Mutations in a minibinder for a DUF4183 domain-containing protein

The target is a DUF4183 domain-containing protein from a Euryarchaeota archaeon.

Target sequence: MAIGGVERLTLMTPTCAHSVGSDVSITVPGPGMIVAYAKVWVALDHTAGSTDQIVITVNATTICTRDLWAGDALASFSLPTDYYYYNVPVVRPFAIAAAGTYTYGVNGVMLQGASPGDGIHKSVLLLVFYPG

Starting binder sequence: MKLKLKKLYKKKNGSSVYIFYDEKGIVYAALNLSDESDLPDVIAFLESLGYEIVKVESEEEEN

In silico complex, binder last:
Amino acid sequence: MAIGGVERLTLMTPTCAHSVGSDVSITVPGPGMIVAYAKVWVALDHTAGSTDQIVITVNATTICTRDLWAGDALASFSLPTDYYYYNVPVVRPFAIAAAGTYTYGVNGVMLQGASPGDGIHKSVLLLVFYPG
Amino acid sequence: MKLKLKKLYKKKNGSSVYIFYDEKGIVYAALNLSDESDLPDVIAFLESLGYEIVKVESEEEEN
């Protein structure tokens, strides 16, 4: 269903992709930390017998490295064929050396089981600046 | 600490962008929301961090 302009804006494939329209910028007066808090609603289009796995990140560019700061969701090969929905949290700090405008966005990639219906349906991305 | 809430604009994709700033104009948070109905939950989260969030009355240009 296509509602609100952000519904299924970014289909997820084995190639890392930026979620369209997820970006937000913050202008900060000096050094400190920007912590990104994201909650991302994803759909996994699952077929029994395969494992579907999605990785969700927040970065300044299109990067989907699966590390401590990434979020994951998985539909096991043993689950029945169906759509499975997950709210994937991502919390990531960014050290900020200087005043400026910093922009971050949500990215995703299917590590396994890419199917046409895999995607990001909606998101919240909050940036909080901690001076320091 | 008190932060004022201001909606800056709506993106072409339909998401809404907000800033949270103090009385000196320093921005402490910025937000992109797919669904504006989630705004109260974001405010509640910021309040759990110790902020007091106040909505600023927006004055639009007259025609």
């Amino acid at each position: 269903m296509a509602i609100g302009g952000v519904e299924r804006l970014t289909l997820m494939t084995p190639t890392c992709a930026h979620s369209v329209g997820s970006d937000v910028s913050i202008t900060v007066p000096g050094p400190g930390m920007i912590v990104a808090y994201a909650k991302v609603w994803v759909a996994l289009d699952h077929t029994a017998g395969s494992t579907d796995q999605i990785v969700i990140t927040v970065n300044a560019t299109t990067i989907c490295t699966r590390d401590l700061w990434a979020g994951d969701a998985l539909a096991s090969f043993s689950l029945p064929t169906d759509y499975y929905y997950y709210n994937v949290p991502v919390v990531r700090p960014f050290a900020i050396a200087a005043a400026g405008t910093y922009t971050y966005g949500v990215n995703g990639v299917m590590l396994q089981g890419a199917s046409p219906g895999d995607g990001i349906h909606k998101s919240v991305l909050l940036l909080v600046f901690y001076p320091g | 600490m008190k932060l004022k809430l201001k909606k800056l604009y709506k993106k072409k994709n339909g998401s809404s962008v907000y800033i949270f700033y103090d009385e000196k104009g320093i921005v402490y948070a910025a937000l992109n929301l797919s669904d504006e109905s989630d705004l109260p939950d974001v405010i509640a989260f910021l309040e759990s961090l110790g902020y007091e969030i106040v909505k600023v009355e927006s004055e639009e240009e007259e025609n």

All structures and outcomes here are computed, by predicting each complex and scoring its interface, and none is measured.

The first trial makes p.Phe20His + p.Leu33Ile in the starting binder, which is the initial reference, or best design so far. Phe20, on the binder's second strand, grazes target Leu126, while Leu33, on its third, rests against target Val124. The calculation strongly disfavors the pair. No reliable binding arrangement emerges, so the mutations' effects cannot be traced or separated, and neither is kept.

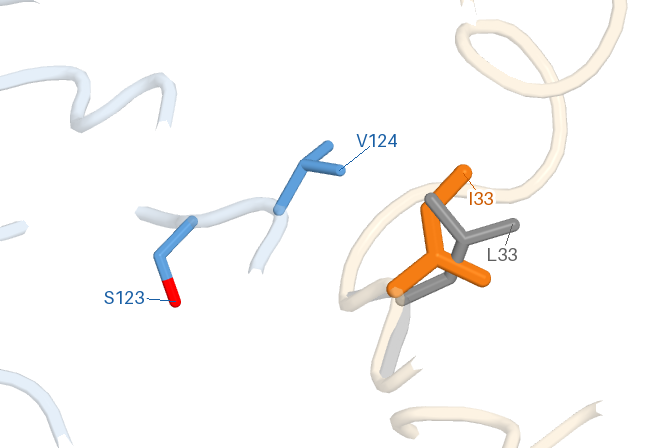
The p.Leu33Ile site, with the old side chain in gray, the new one in orange, and target Ser123 and Val124 in blue. In every panel, a dashed line is a polar contact in that particular model; only those that persist from model to model count as bonds in the text.

Trial 2 combines p.Asn32Thr + p.Tyr51Ile. Asn32, on the binder's third strand, hydrogen-bonds through its side chain to the backbone of target Gly21, Ser22 and Asp23, lies against Asp23 and Val24, and pairs backbones with Leu125. Binder Tyr51, on the fourth strand, only brushes target Val128 and Phe129. This variant is far inferior by the score and cannot be placed with confidence. Threonine may be too short to make asparagine's bonds, although the second mutation could contribute.

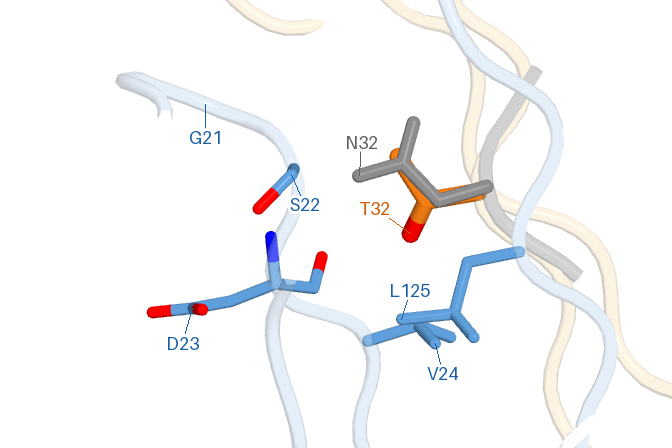
The p.Asn32Thr mutation, overlaid on the reference pose, beside target Gly21 to Val24 and Leu125.

Trial 3 changes the same hydrogen-bonding residue alone, with p.Asn32Asp. The mutation is predicted to weaken binding greatly, and the binder's position becomes uncertain. Aspartate has nearly the shape of asparagine, but its side chain is negative and cannot donate hydrogen bonds, which suggests that shape alone does not satisfy this stretch of target backbone.

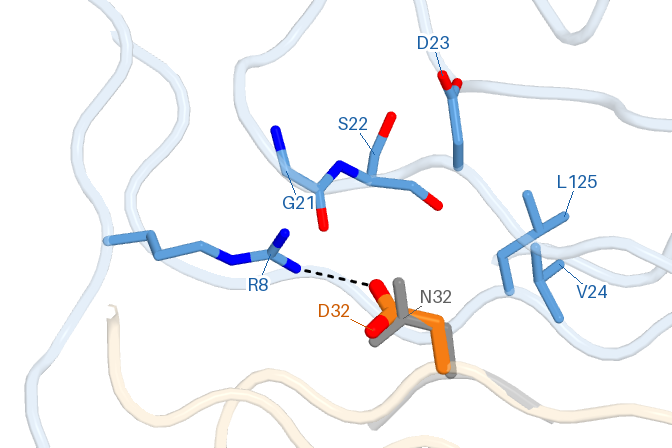
The p.Asn32Asp site with target Arg8, Gly21 to Val24 and Leu125.

Trial 4 introduces p.Val27Gln + p.Leu31Val. Val27, in the loop before the binder's third strand, touches target Ile26, and Leu31, within the strand, touches target Leu126. The pair is favored by the calculation and becomes the reference. Binder Gln27 lies against target Thr27 and hydrogen-bonds to its backbone, Val31 retains the contact with target Leu126, and binder Leu49 now meets target Val128. The added hydrogen bond or a closer nonpolar fit could explain the gain, but neither mutation can be credited alone.

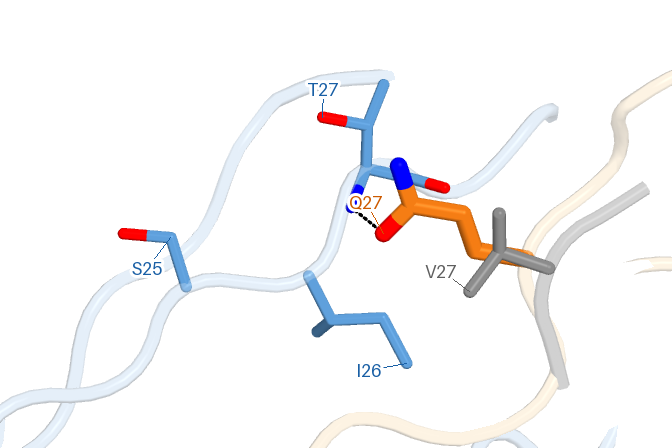
The p.Val27Gln site with target Ser25, Ile26 and Thr27.

Trial 5 applies p.Ala29Gly + p.Ser34Arg to this reference. Binder Ala29, in the third strand, contacts target Val128. Ser34, in the following loop, touches target Lys122 and bonds to the backbone of target Ser123 through both its main chain and its side chain. Affinity is expected to fall sharply, and the prediction finds no dependable pose. Glycine may loosen the strand, and arginine may be too long to replace serine's close-range bond.

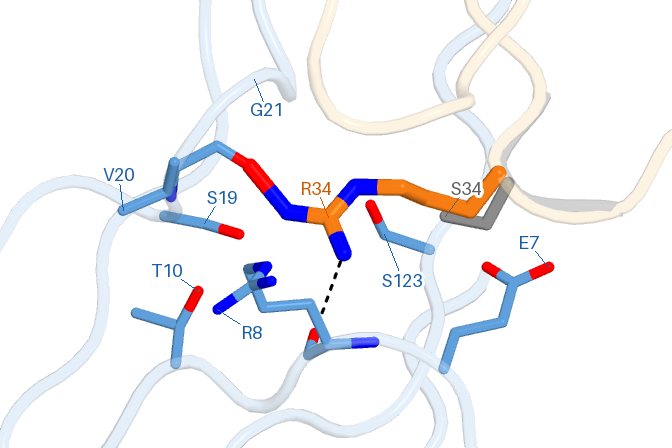
The p.Ser34Arg site with target residues including Glu7, Arg8, Gly21 and Ser123.

Trial 6 makes p.Ser15His on the binder's second strand, where serine hydrogen-bonds to the backbone of target Gly21. The mutation is predicted to strengthen binding and is carried into the reference. Histidine preserves a bond to that backbone and also settles against the glycine. Because glycine has no side chain, it plausibly offers an accessible surface for the ring.

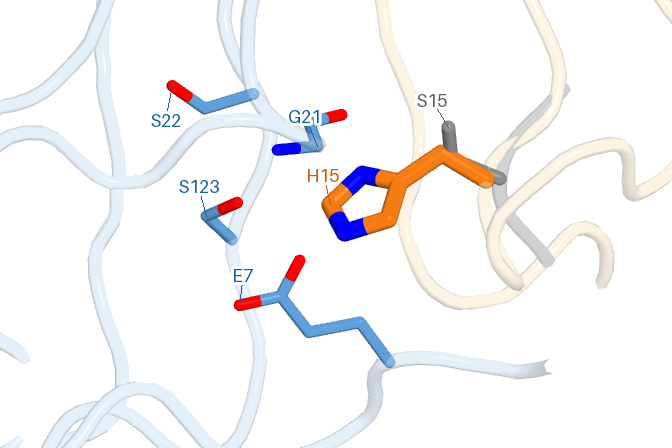
The p.Ser15His site with target Glu7, Gly21, Ser22 and Ser123.

Trial 7 alters the next binder residue with p.Ser16Thr. This serine has no consistent contact with the target. The calculation rates the variant about level with the reference, which stays. Threonine makes no consistent contact either, and a salt bridge that appears between binder Asp38 and target Lys122 brings no evident benefit.

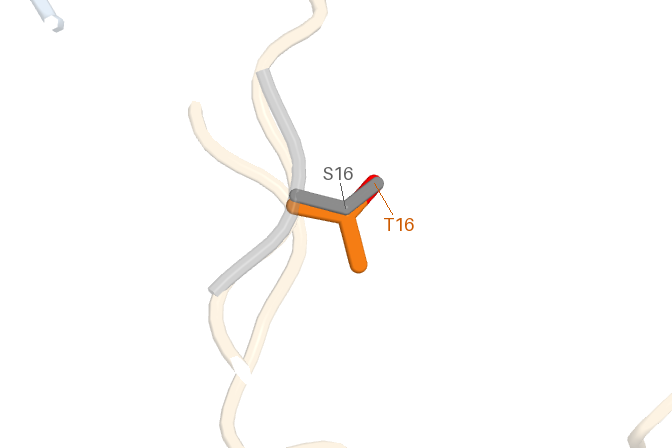
The p.Ser16Thr site, with no target residue near enough to draw.

In trial 8, p.Asn32Phe replaces the amide that bonds to the backbone of target Gly21, Ser22 and Asp23. By the score the result is far inferior, and its placement is unreliable. A phenyl ring cannot supply those hydrogen bonds, a likely reason for the loss.

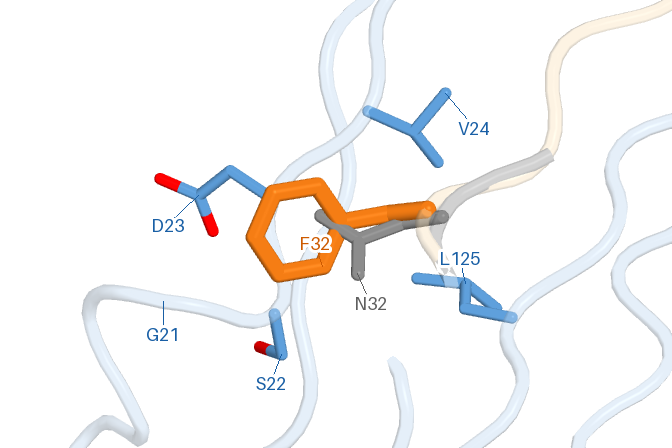
The p.Asn32Phe mutation, overlaid on the reference pose, beside target Gly21 to Val24 and Leu125.

Trial 9 makes p.Lys12Gln in a binder loop, where lysine has only a glancing contact with target Gly5. Predicted binding is essentially unchanged, and the mutation is not adopted. Glutamine finds no lasting partner, suggesting that the charge at this peripheral position matters little.

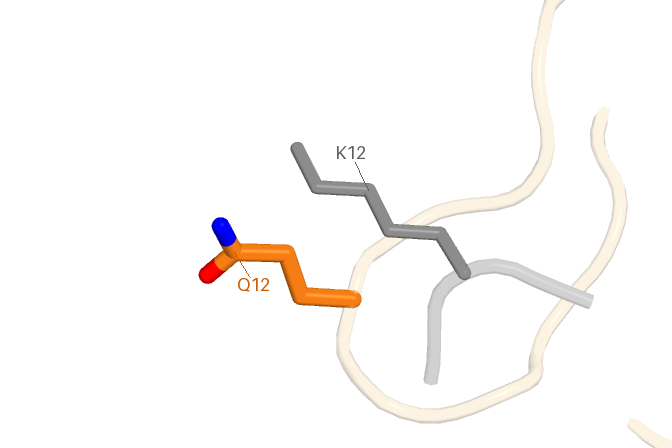
The p.Lys12Gln site, with no target residue close enough to show.

Trial 10 joins p.Tyr28Glu + p.Asp35Glu. Tyr28, at the start of the binder's third strand, pairs backbones with target Phe129 and leans on target Pro131. Asp35, in a binder loop, forms a salt bridge with target Lys122. The combination is heavily disfavored by the calculation and yields no trustworthy complex. Glutamate is probably a poor substitute for an aromatic ring against proline, though the longer acid at position 35 may also matter.

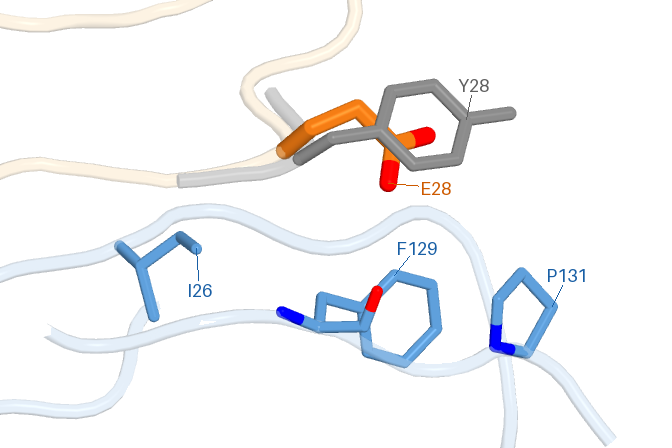
The p.Tyr28Glu mutation, overlaid on the reference pose, beside target Ile26, Phe129 and Pro131.

Trial 11 tests p.His15Gln + p.Asn32Phe. Both original binder residues bond to the backbone of target Gly21, and Asn32 also reaches that of target Ser22 and Asp23. The pair is expected to reduce affinity greatly. Binder Gln15 only skims the glycine. Phe32 touches target Gly21, Ser22, Val24 and Leu125 and keeps the backbone pairing, but the side-chain hydrogen bonds are gone. Together with trial 8, this suggests that packing cannot replace them.

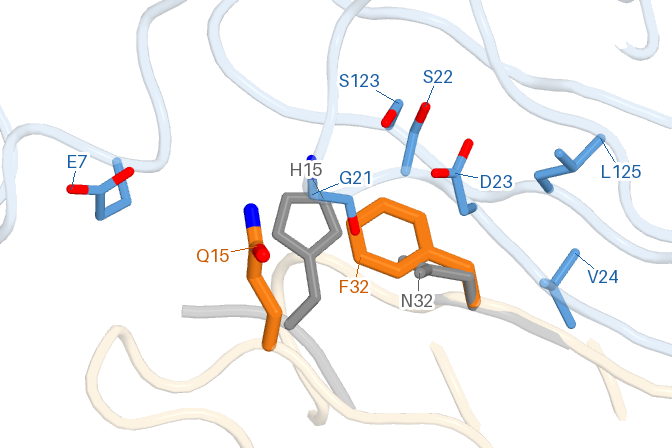
The p.His15Gln + p.Asn32Phe sites with target residues including Gly21 to Val24 and Leu125.

Trial 12 makes p.Leu33Lys, at the third-strand leucine that covers target Val124. Binding is predicted to be much weaker, with no well-defined pose. Placing a charge against a nonpolar side chain is probably costly. The variant in trial 1 has nonpolar isoleucine here, so shape may count too, although its second mutation leaves that open.

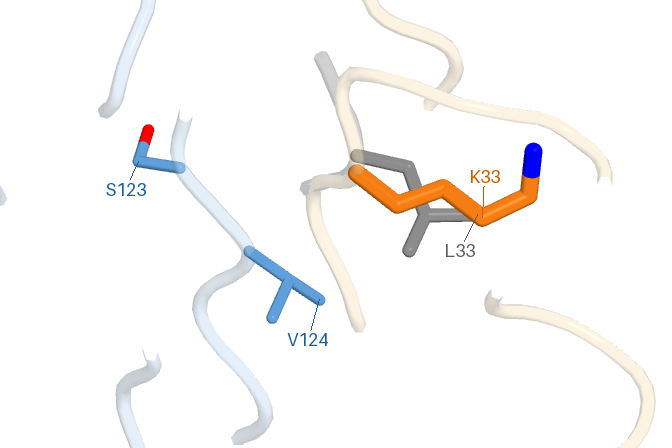
The p.Leu33Lys site with target Ser123 and Val124.

In trial 13, p.Asp35Lys changes the loop residue that touches target Lys122 and forms a salt bridge with it. The variant is inferior by the score, though less drastically than the preceding one. Binder Lys35 sits close to the target lysine, so repulsion between like charges probably takes the place of attraction.

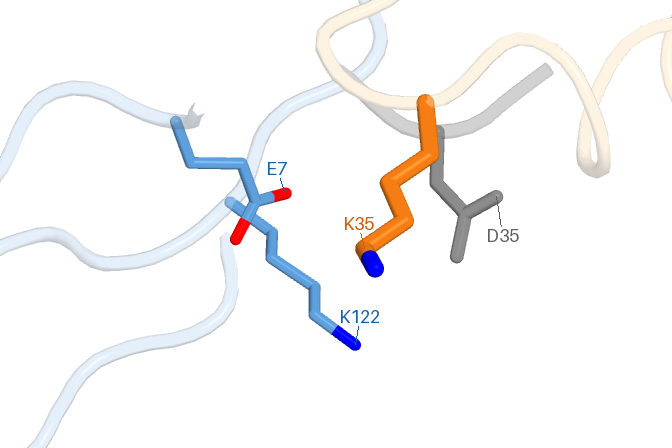
The p.Asp35Lys site with target Glu7 and Lys122.

Trial 14 introduces p.Val31Phe, where the binder's third strand meets target Leu126. The calculation disfavors it by a wide margin and cannot settle the binder's position. Leucine and valine both make this contact, so the larger, rigid ring may crowd a site suited to aliphatic side chains.

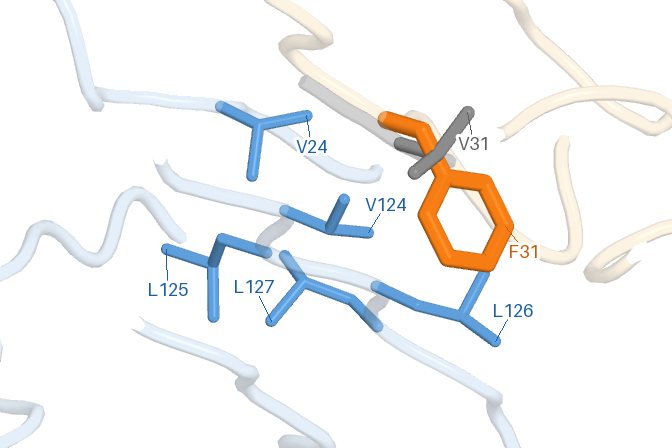
The p.Val31Phe mutation, overlaid on the reference pose, beside target Val24 and Val124 to Leu127.

Trial 15 combines p.Gln27Val + p.Phe45Leu. Binder Gln27 bonds to the backbone of target Thr27, and Phe45, on the binder's helix, contacts target Tyr37 and Leu126. A large drop in affinity is expected. Val27 returns to target Ile26 and lacks the hydrogen bond, while Leu45 keeps both partners, perhaps covering them less fully. The result fits a useful role for glutamine, but again does not isolate it.

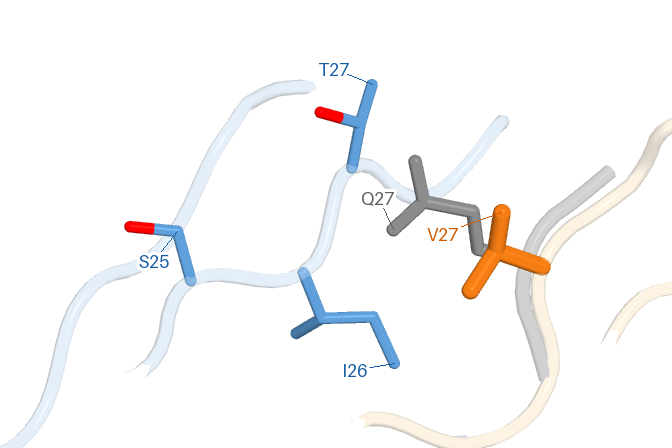
The p.Gln27Val site with target Ser25, Ile26 and Thr27.

Trial 16 makes p.Tyr28Phe + p.Asn32Leu, changing the ring beside target Pro131 and the amide bonded to target Gly21 through Asp23. The pair is far inferior by the score, and its contacts cannot be read reliably. Phenylalanine preserves the ring, whereas leucine has no polar group, so position 32 is the likelier cause.

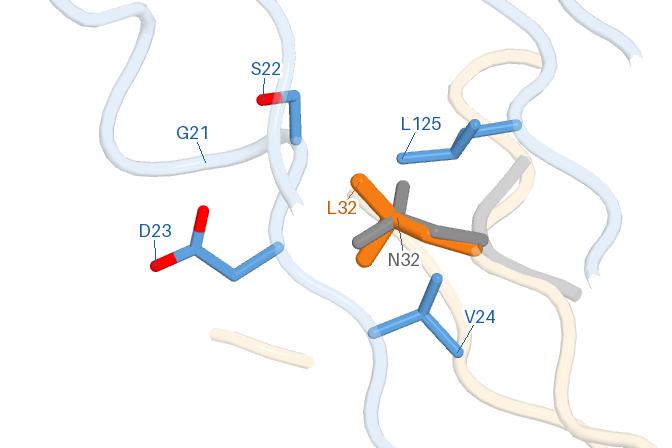
The p.Asn32Leu mutation, overlaid on the reference pose, beside target Gly21 to Val24 and Leu125.

Trial 17 tests p.Asn32Ile + p.Val42Ile, altering the same amide and a valine on the binder's helix that touches target Leu126. The mutations are predicted to weaken binding severely, leaving no credible pose. Loss of the amide would fit the earlier trials, while the effect of the extra bulk at position 42 remains unknown.

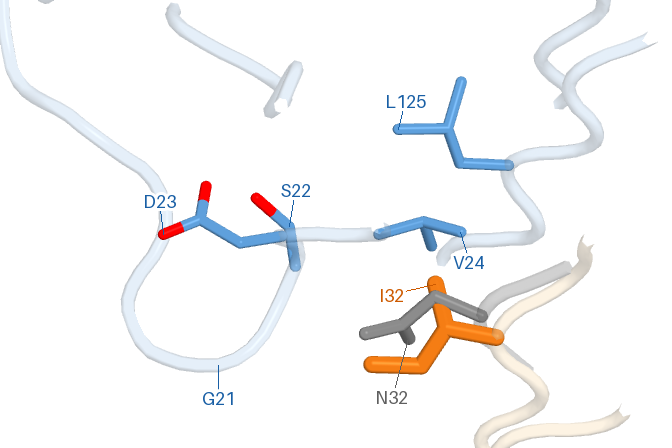
The p.Asn32Ile site with target Gly21 to Val24 and Leu125.

Trial 18 makes p.Ser34Leu, at the loop serine that touches target Lys122 and bonds to the backbone of target Ser123. It is strongly disfavored by the calculation. Leucine lies against target Arg8 and Lys122, but both the side-chain and main-chain bonds to Ser123 disappear. The added contact apparently does not repay that loss.

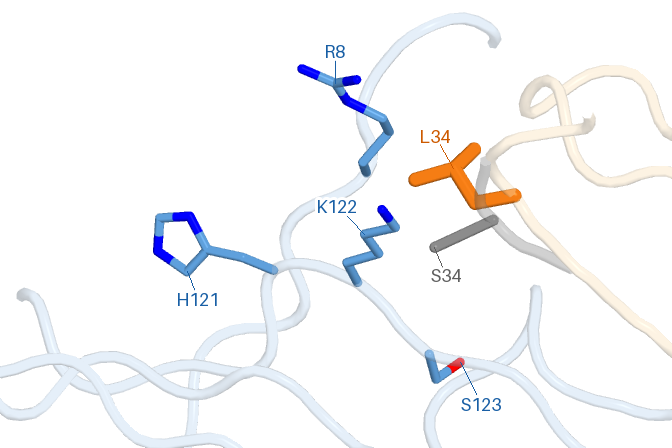
The p.Ser34Leu site with target Arg8, His121, Lys122 and Ser123.

The best design overall is the reference established in trial 6, carrying p.Ser15His + p.Val27Gln + p.Leu31Val. It is far superior to the starting binder by the score, and its interface is predicted with confidence.

Final binder sequence: MKLKLKKLYKKKNGHSVYIFYDEKGIQYAAVNLSDESDLPDVIAFLESLGYEIVKVESEEEEN

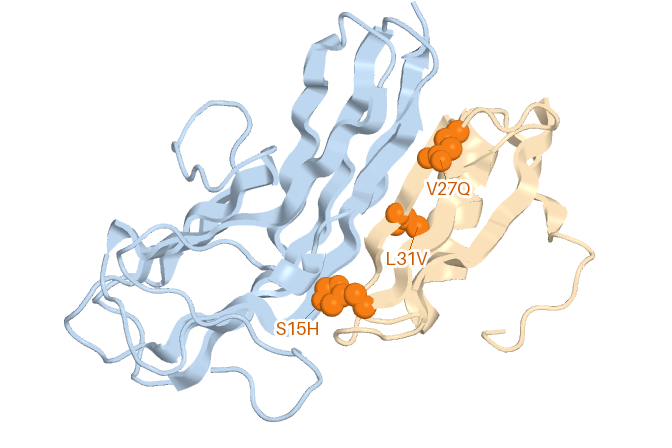
The whole final complex, with the target in pale blue, the binder in pale orange, and side chains that differ from the start as orange spheres.

Against this target, the predictions favor a binder whose residues 28, 30, 32 and 34 pair backbones with target Phe129, Leu127, Leu125 and Ser123, respectively. They also favor polar side chains that reach the target's backbone: above all asparagine at binder position 32, for target Gly21 to Asp23, and serine at 34, for target Ser123. Histidine at binder position 15 adds contact with target Gly21, and aspartate at 35 complements target Lys122. Glutamine at binder position 27 and valine at 31 are favored as a pair.

Nonpolar contacts complete the modelled interface. Binder Tyr28 meets target Pro131, binder Leu33 meets target Val124, binder Val31, Val42 and Phe45 gather around target Leu126, and binder Ala29 and Leu49 meet target Val128. The predictions argue against replacing the binder's Asn32, even with aspartate, and against a bulky residue at 34, phenylalanine at 31, or a positive charge at 33 or 35.